Student: The target is bS20, a protein of the bacterial small ribosomal subunit. Its sequence is: MANHKSAIKRNRQNEKKYERNKAYRTIVKNAIKNVTTEIEAANKDGATLAMKQAEKAISRVASKGVLHKVAASRKISGLAKKVHQLVSAG

The starting design is a 63-residue minibinder: SREMIEDQADFIRSTLDELAEHGVDPALVARLRREVDEAEAAGDYELVRRLSFEAMTLFLALP

A model of the two together, with the target as the first chain:
């Protein structure tokens, strides 16, 4: 009985962690979508703001261990390059 | 496009769900949910866009 009760509690904690990590991944997707949407609309100011938010969101989620730091760095760099190209284009 | 508005509204709702999970003022979250619903129904892309940035700003202010 005690082992069964402990296993139930541990399973519920794992489910909560899974759902939170899924929510963090969704938020990162939203932040990245904001950047790409503003780039596609050629909105320089919006892309710059979206990029700042995406950098913060990706870094925060990576610090929680939800994303690999190397993958997060590569994603940030790729987005920053595209935003720079938009802002620099005349 | 209408697809872009619907996709953005759903992403905002996901962010608002996380804000609610972190105990952000329920009245503020409820107001933003209502504004998202109204903006989506109106096809108001600019307002949906602004609400997306606002929701993200609140998320990034969490401890």
């Amino acid at each position: 009985m005690a082992n069964h009760k402990s296993a139930i509690k541990r399973n519920r904690q794992n489910e909560k962690k899974y759902e939170r990590n899924k929510a963090y991944r969704t938020i990162v997707k939203n932040a990245i979508k904001n950047v790409t949407t503003e780039i596609e609309a050629a909105n320089k100011d919006g892309a710059t703001l979206a990029m700042k938010q995406a950098e913060k969101a990706i870094s925060r989620v990576a610090s929680k261990g939800v994303l690999h730091k190397v993958a997060a760095s590569r994603k940030i760099s790729g987005l920053a390059k595209k935003v720079h190209q938009l802002v620099s284009a005349g | 496009s209408r697809e872009m508005i619907e996709d953005q509204a759903d992403f905002i709702r996901s962010t608002l769900d996380e804000l609610a999970e972190h105990g952000v003022d329920p009245a503020l979250v409820a107001r933003l949910r209502r504004e998202v619903d109204e903006a989506e129904a109106a096809g108001d892309y600019e307002l949906v866009r602004r609400l997306s940035f606002e929701a993200m700003t609140l998320f990034l202010a969490l401890p």

Where does it sit?

Tutor: Its first and third helices lie against a largely helical target surface, spanning Tyr24 and Ile27, Asn30 to Glu38, and Leu49 to Arg60. Every structure and effect here is computed, with no binding measurements behind it. We compare each variant with the template, the best design so far.

Student: What does Gln8→His + Phe59→Met do?

Tutor: Gln8 hydrogen-bonds to target Asn34, while Phe59 rests against target Tyr24, Ile27 and Arg60. Predicted affinity falls sharply, and no reliable pose emerges. Losing the aromatic ring may matter, but either replacement could be responsible.

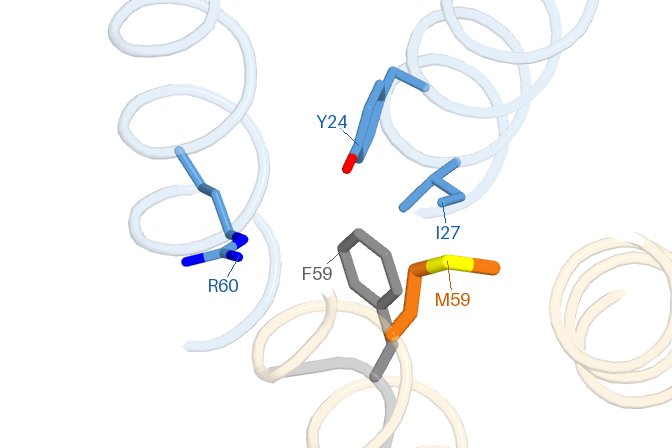
Phe59→Met beside target Tyr24, Ile27 and Arg60, with the old side chain gray, the new one orange and target residues blue. Here and below, any dashes link polar atoms that lie close in one sampled model; some don't hold up in repeat predictions, and the text doesn't count them.

Student: And Thr57→Leu + Leu60→Trp?

Tutor: Thr57 hydrogen-bonds to target Gln53, and Leu60 lies against target Gln53, Lys56 and Ala57. The variant comes out far behind in the prediction. Its placement is uncertain; two larger side chains may crowd this stretch.

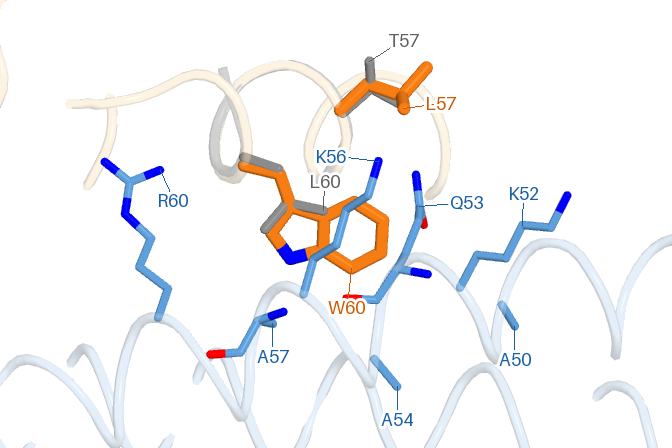
Thr57→Leu + Leu60→Trp, overlaid on the template's pose, near target Gln53, Lys56 and Ala57.

Student: How about Tyr45→Ser + Arg49→Tyr?

Tutor: Tyr45 grazes target Thr37 and Glu38, and Arg49 forms a salt bridge with that glutamate. The pair is predicted to diminish binding. Ser45 makes no lasting contact, while Tyr49 meets target Asn34 and hydrogen-bonds to Glu38, perhaps a poor trade for the charge pair.

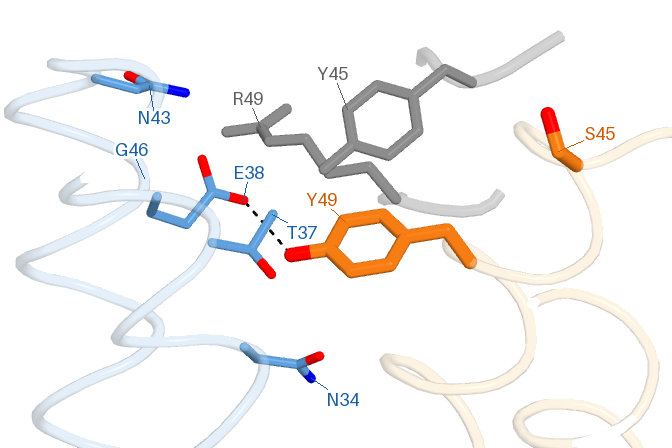
Tyr45→Ser + Arg49→Tyr near target Asn34, Thr37 and Glu38.

Student: What about Arg49→Ala + Phe53→Tyr?

Tutor: Beside the Arg49 salt bridge, Phe53 nestles against target Glu38, Leu49 and Ala50. Predicted affinity falls steeply, leaving no trustworthy pose. Alanine cannot pair with the glutamate, and tyrosine's hydroxyl may fit badly.

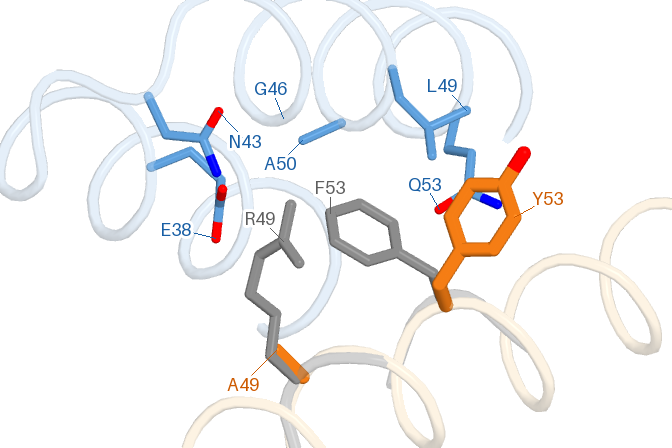
Arg49→Ala + Phe53→Tyr, overlaid on the template's pose, near target Glu38, Leu49 and Ala50.

Student: Suppose we take Phe11→Leu + Leu60→Gln?

Tutor: Phe11 covers target Asn30 and Lys33, and Leu60 sits by target Lys56 and Ala57. This is predicted to diminish binding greatly. Without a dependable model of the complex, the cause stays open.

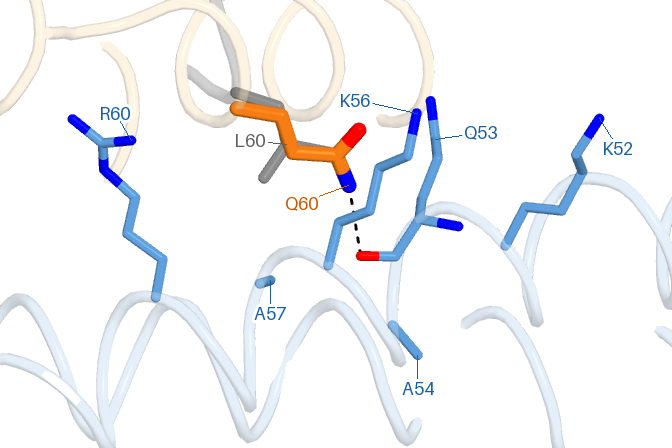
Leu60→Gln near target Gln53, Lys56, Ala57 and Arg60.

Student: And Gln8→Leu + Arg49→His?

Tutor: The original residues make polar links to target Asn34 and Glu38, respectively. In the prediction, the variant lands far behind, with no settled pose. Leucine's side chain cannot hydrogen-bond and histidine is mostly uncharged, so both links may suffer.

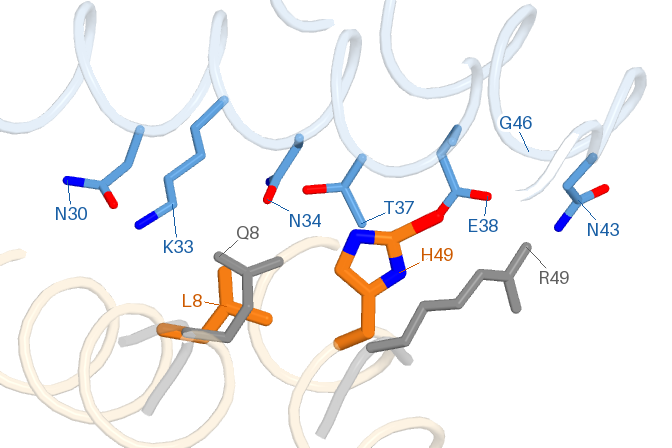
Gln8→Leu + Arg49→His near target Asn34 and Glu38.

Student: What happens with Phe11→Ala + Leu60→Asn + Ala61→Asp?

Tutor: Phe11 contacts target Asn30 and Lys33, Leu60 contacts target Gln53, Lys56 and Ala57, and Ala61 has no regular partner. Predicted affinity rises, making this the template. Ala11 still touches Asn30, and Asp61 stays free. Asn60 hydrogen-bonds to the backbone of target Gln53 and Ala57, which leucine's side chain cannot do. That plausibly helps, though the replacements are not separated.

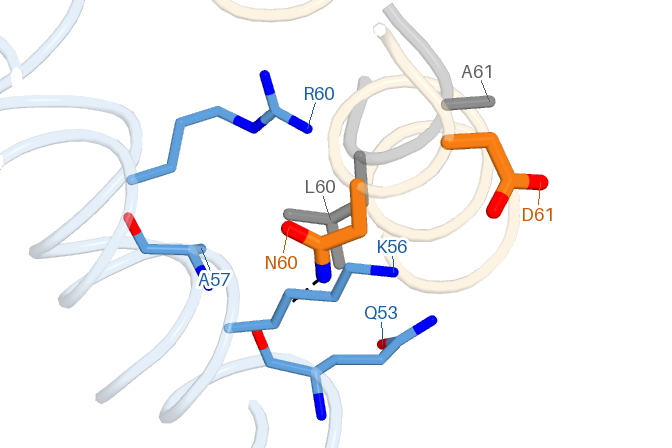
Leu60→Asn + Ala61→Asp near target Gln53, Lys56, Ala57 and Arg60.

Student: From there, Ser52→Gln + Asn60→Tyr?

Tutor: Ser52 hydrogen-bonds to target Asn30 and Asn34, and Asn60 holds the target backbone. The variant comes out far behind in the prediction and cannot be placed reliably. The larger residues may disrupt those close polar contacts.

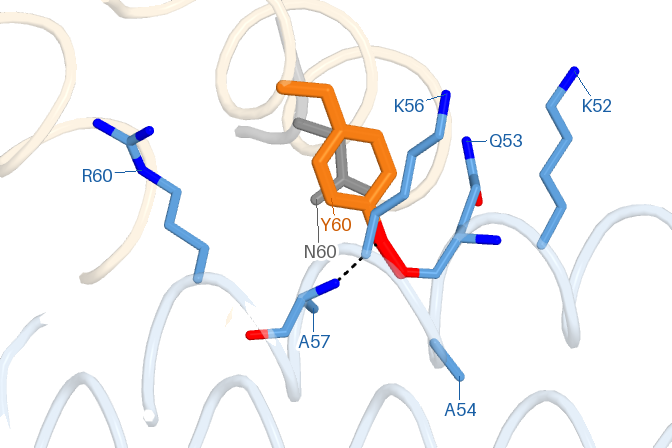
Asn60→Tyr near target Gln53, Lys56, Ala57 and Arg60.

Student: What of Val48→Ile + Thr57→Ala?

Tutor: Val48 makes no consistent target contact, while Thr57 hydrogen-bonds to target Gln53. Together the replacements are predicted to boost binding, and both enter the template. Ile48 stays off the target and binder Ala57 only brushes Gln53, so contacts don't explain the gain. Alanine's preference for helices might contribute.

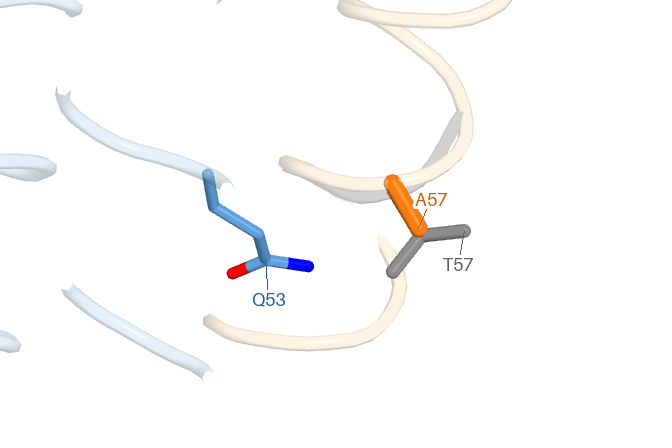
Thr57→Ala beside target Gln53.

Student: And Ala11→Trp + Thr15→Asn + Glu18→Asn?

Tutor: Ala11 touches target Asn30, and Thr15 skims target Ile27. Glu18 pairs with target Arg20, hydrogen-bonds to Tyr24 and lies against Tyr24 and Ile27. Predicted affinity falls. Trp11 spreads over target Lys29, Asn30 and Lys33, and Asn15 makes only glancing contact. Asn18 retains just Ile27, so its lost contacts may outweigh anything tryptophan adds.

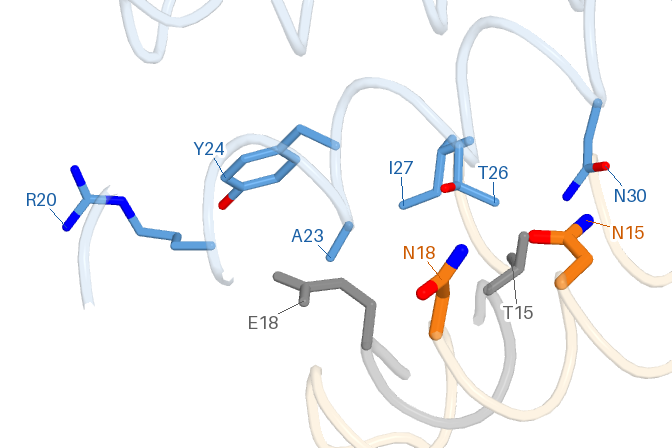
Thr15→Asn + Glu18→Asn near target Arg20, Tyr24, Ile27 and Asn30.

Student: How does Ala11→Leu + Phe59→Glu + Asp61→Glu fare?

Tutor: Ala11 meets target Asn30, and Asp61 has no partner. Phe59 lies among target Tyr24, Ile27, Ala57, Arg60 and Val61. The prediction puts this variant far behind, without a credible pose. A charge in that largely nonpolar patch is a likely cost, though not an isolated one.

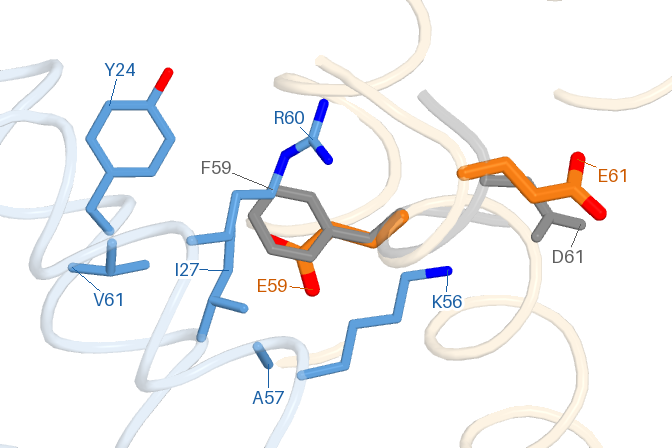
Phe59→Glu + Asp61→Glu, overlaid on the template's pose, near target Tyr24, Ile27, Arg60 and Val61.

Student: What about Glu18→Phe + Tyr45→His?

Tutor: Glu18 engages target Arg20, Tyr24 and Ile27, while Tyr45 just reaches target Thr37. This pair comes out ahead in the prediction and is carried forward. Phe18 lies against target Ala23, Tyr24 and Ile27, and His45 makes no lasting contact. Binder Ala11, Ser14 and Thr15 gain hydrogen bonds to target Asn30, while Ser52 loses its bonds to the target. Covering nonpolar surface probably repays the lost salt bridge.

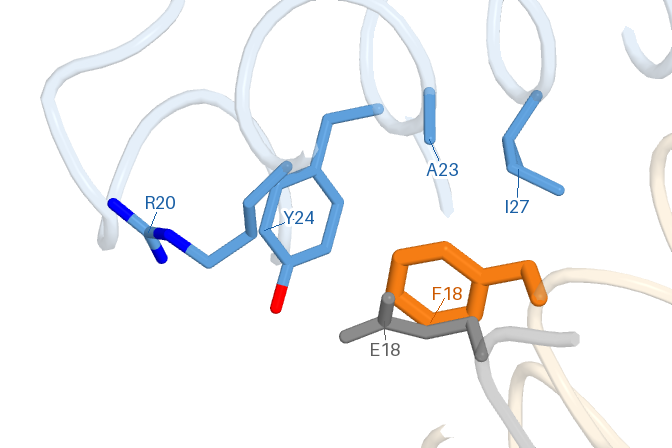
Glu18→Phe near target Arg20, Ala23, Tyr24 and Ile27.

Student: And Glu21→Asp + Phe59→Tyr?

Tutor: Glu21 has no steady partner in this template, and Phe59 contacts target Tyr24, Ile27, Ala57 and Arg60. Predicted affinity is about level, so the template stands. Asp21 stays free, and Tyr59 keeps those contacts except Tyr24, suggesting that either ring serves.

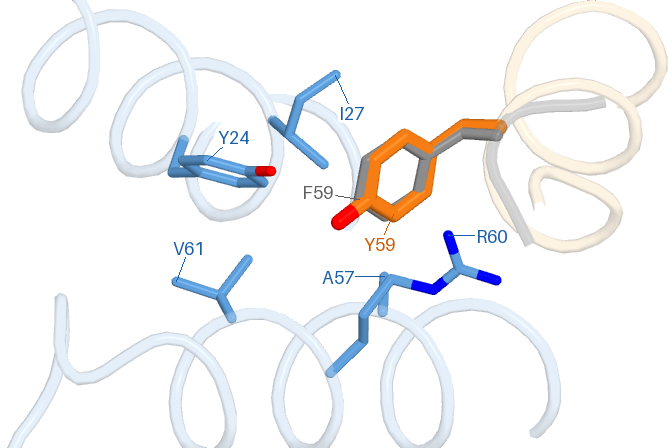
Phe59→Tyr near target Tyr24, Ile27, Ala57 and Arg60.

Student: What does Phe53→Thr + Leu62→Gln do?

Tutor: Phe53 rests on target Glu38, Leu49 and Ala50, with a backbone hydrogen bond to target Gln53. Leu62, in a loop, has one to target Arg60. The prediction is essentially a tie, and neither replacement is kept. Both backbone bonds survive. The ring's packing disappears, perhaps offset by new contacts, including a salt bridge from binder Asp7 to target Lys33.

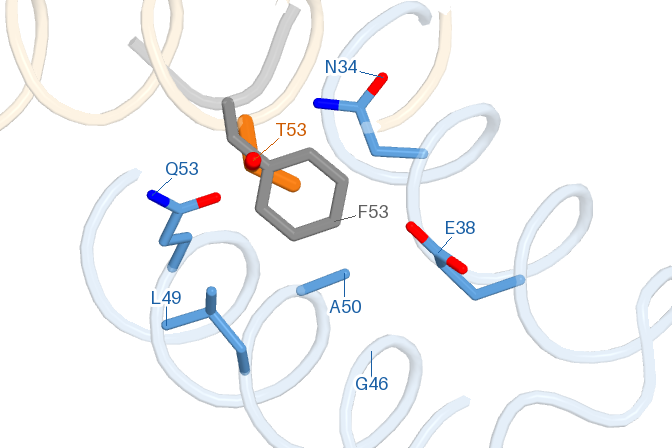
Phe53→Thr near target Glu38, Leu49, Ala50 and Gln53.

Student: And Ala11→Tyr + Phe53→Thr?

Tutor: Ala11 has a backbone hydrogen bond to target Asn30, and Phe53 sits as just described. This combination is predicted to diminish binding. Tyr11 lies across target Thr26, Lys29 and Asn30, Thr53 touches target Leu49, and binder Ser14 loses its bond to Asn30. Since Thr53 is tolerated alongside Gln62, the bulky tyrosine is the likelier cause.

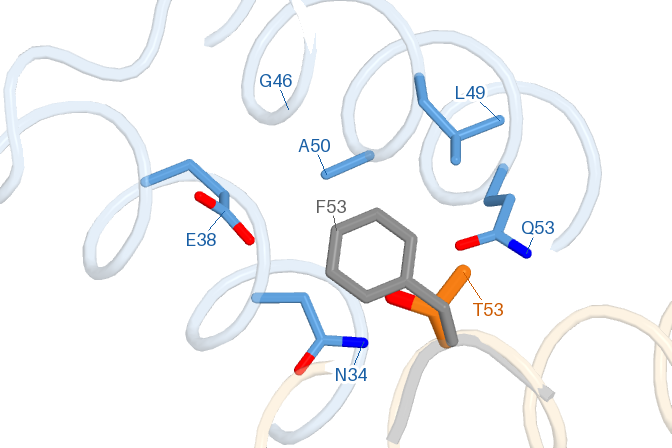
Phe53→Thr beside target Leu49, Ala50 and Gln53.

Student: How about His22→Asn + Ser52→Asn?

Tutor: His22 only brushes target Arg20, as Ser52 does target Asn34. Predicted affinity hardly moves, and the template stays. Asn22 has no steady contact. Asn52 hydrogen-bonds to Asn34, but binder Ser14 and Thr15 release target Asn30, so the changes may cancel.

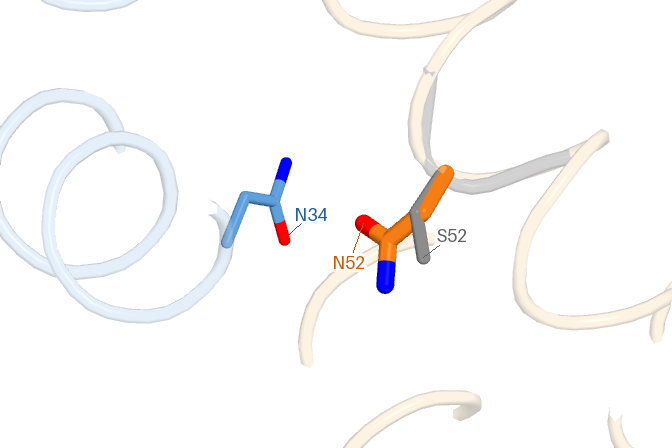
Ser52→Asn beside target Asn34.

Student: What happens with Phe18→Glu + Asn60→Leu?

Tutor: Phe18 covers target Ala23, Tyr24 and Ile27, and Asn60 bonds to the backbone of target Gln53 and Ala57. Restoring both starting residues makes predicted affinity fall sharply. Glu18 regains target Arg20, and Leu60 fits against the target helix but loses those backbone bonds. This supports the value of Phe18 and Asn60 together, without telling us their shares.

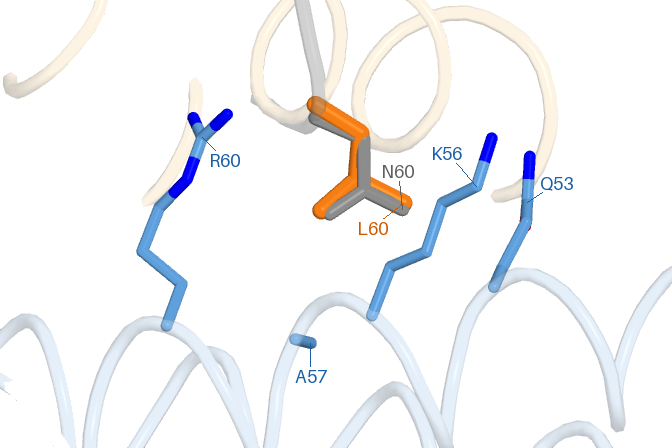
Asn60→Leu near target Gln53, Lys56, Ala57 and Arg60.

Student: And Arg49→His + Phe59→Tyr?

Tutor: Arg49 pairs with target Glu38, while Phe59 contacts target Tyr24, Ile27, Ala57 and Arg60. The variant is neither clearly ahead nor behind in the prediction, so the template remains. Tyr59 preserves those contacts. His49 hydrogen-bonds to Glu38 and touches target Asn34 and Thr37, suggesting that the salt bridge is replaceable here.

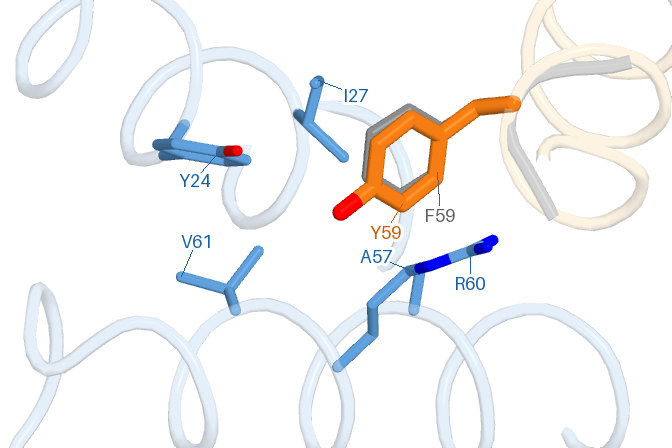
Phe59→Tyr among target Tyr24, Ile27, Ala57 and Arg60.

Student: Which design is best overall?

Tutor: The one carrying Phe11→Ala + Glu18→Phe + Tyr45→His + Val48→Ile + Thr57→Ala + Leu60→Asn + Ala61→Asp. It comes out far ahead of the start in the prediction, with a confidently modelled interface.

Its sequence is: SREMIEDQADAIRSTLDFLAEHGVDPALVARLRREVDEAEAAGDHELIRRLSFEAMALFNDLP

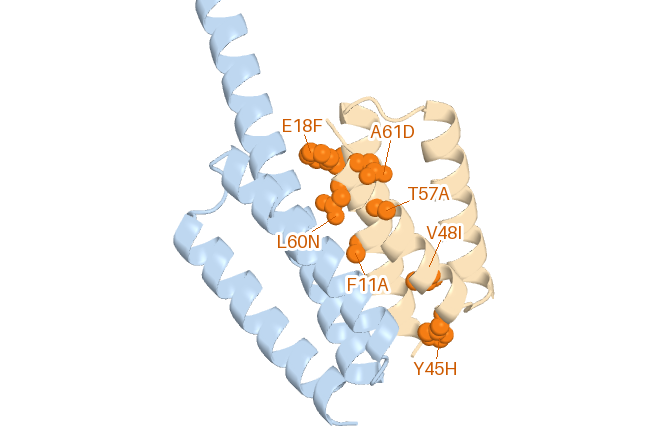
The final complex, with the target pale blue, the binder pale orange and side chains that differ from the start as orange spheres.

Student: So what does this target want from a binder?

Tutor: The predictions favor nonpolar cover around target Tyr24 and Ile27, supplied by binder Phe18, Met56 and an aromatic ring at 59, either phenylalanine or tyrosine. They favor asparagine at binder position 60, bonding to the target backbone, and a small residue at 11, where Ala11 joins Ser14 and Thr15 around target Asn30. Target Glu38 suits a partner at binder position 49, arginine or, in some settings, histidine. Binder Phe53 covers target Leu49 and Ala50, although threonine can be tolerated.

The predictions argue against bulky residues at binder positions 11 and 60, and against methionine or glutamate at 59. Because every variant combines replacements, these preferences remain inferences.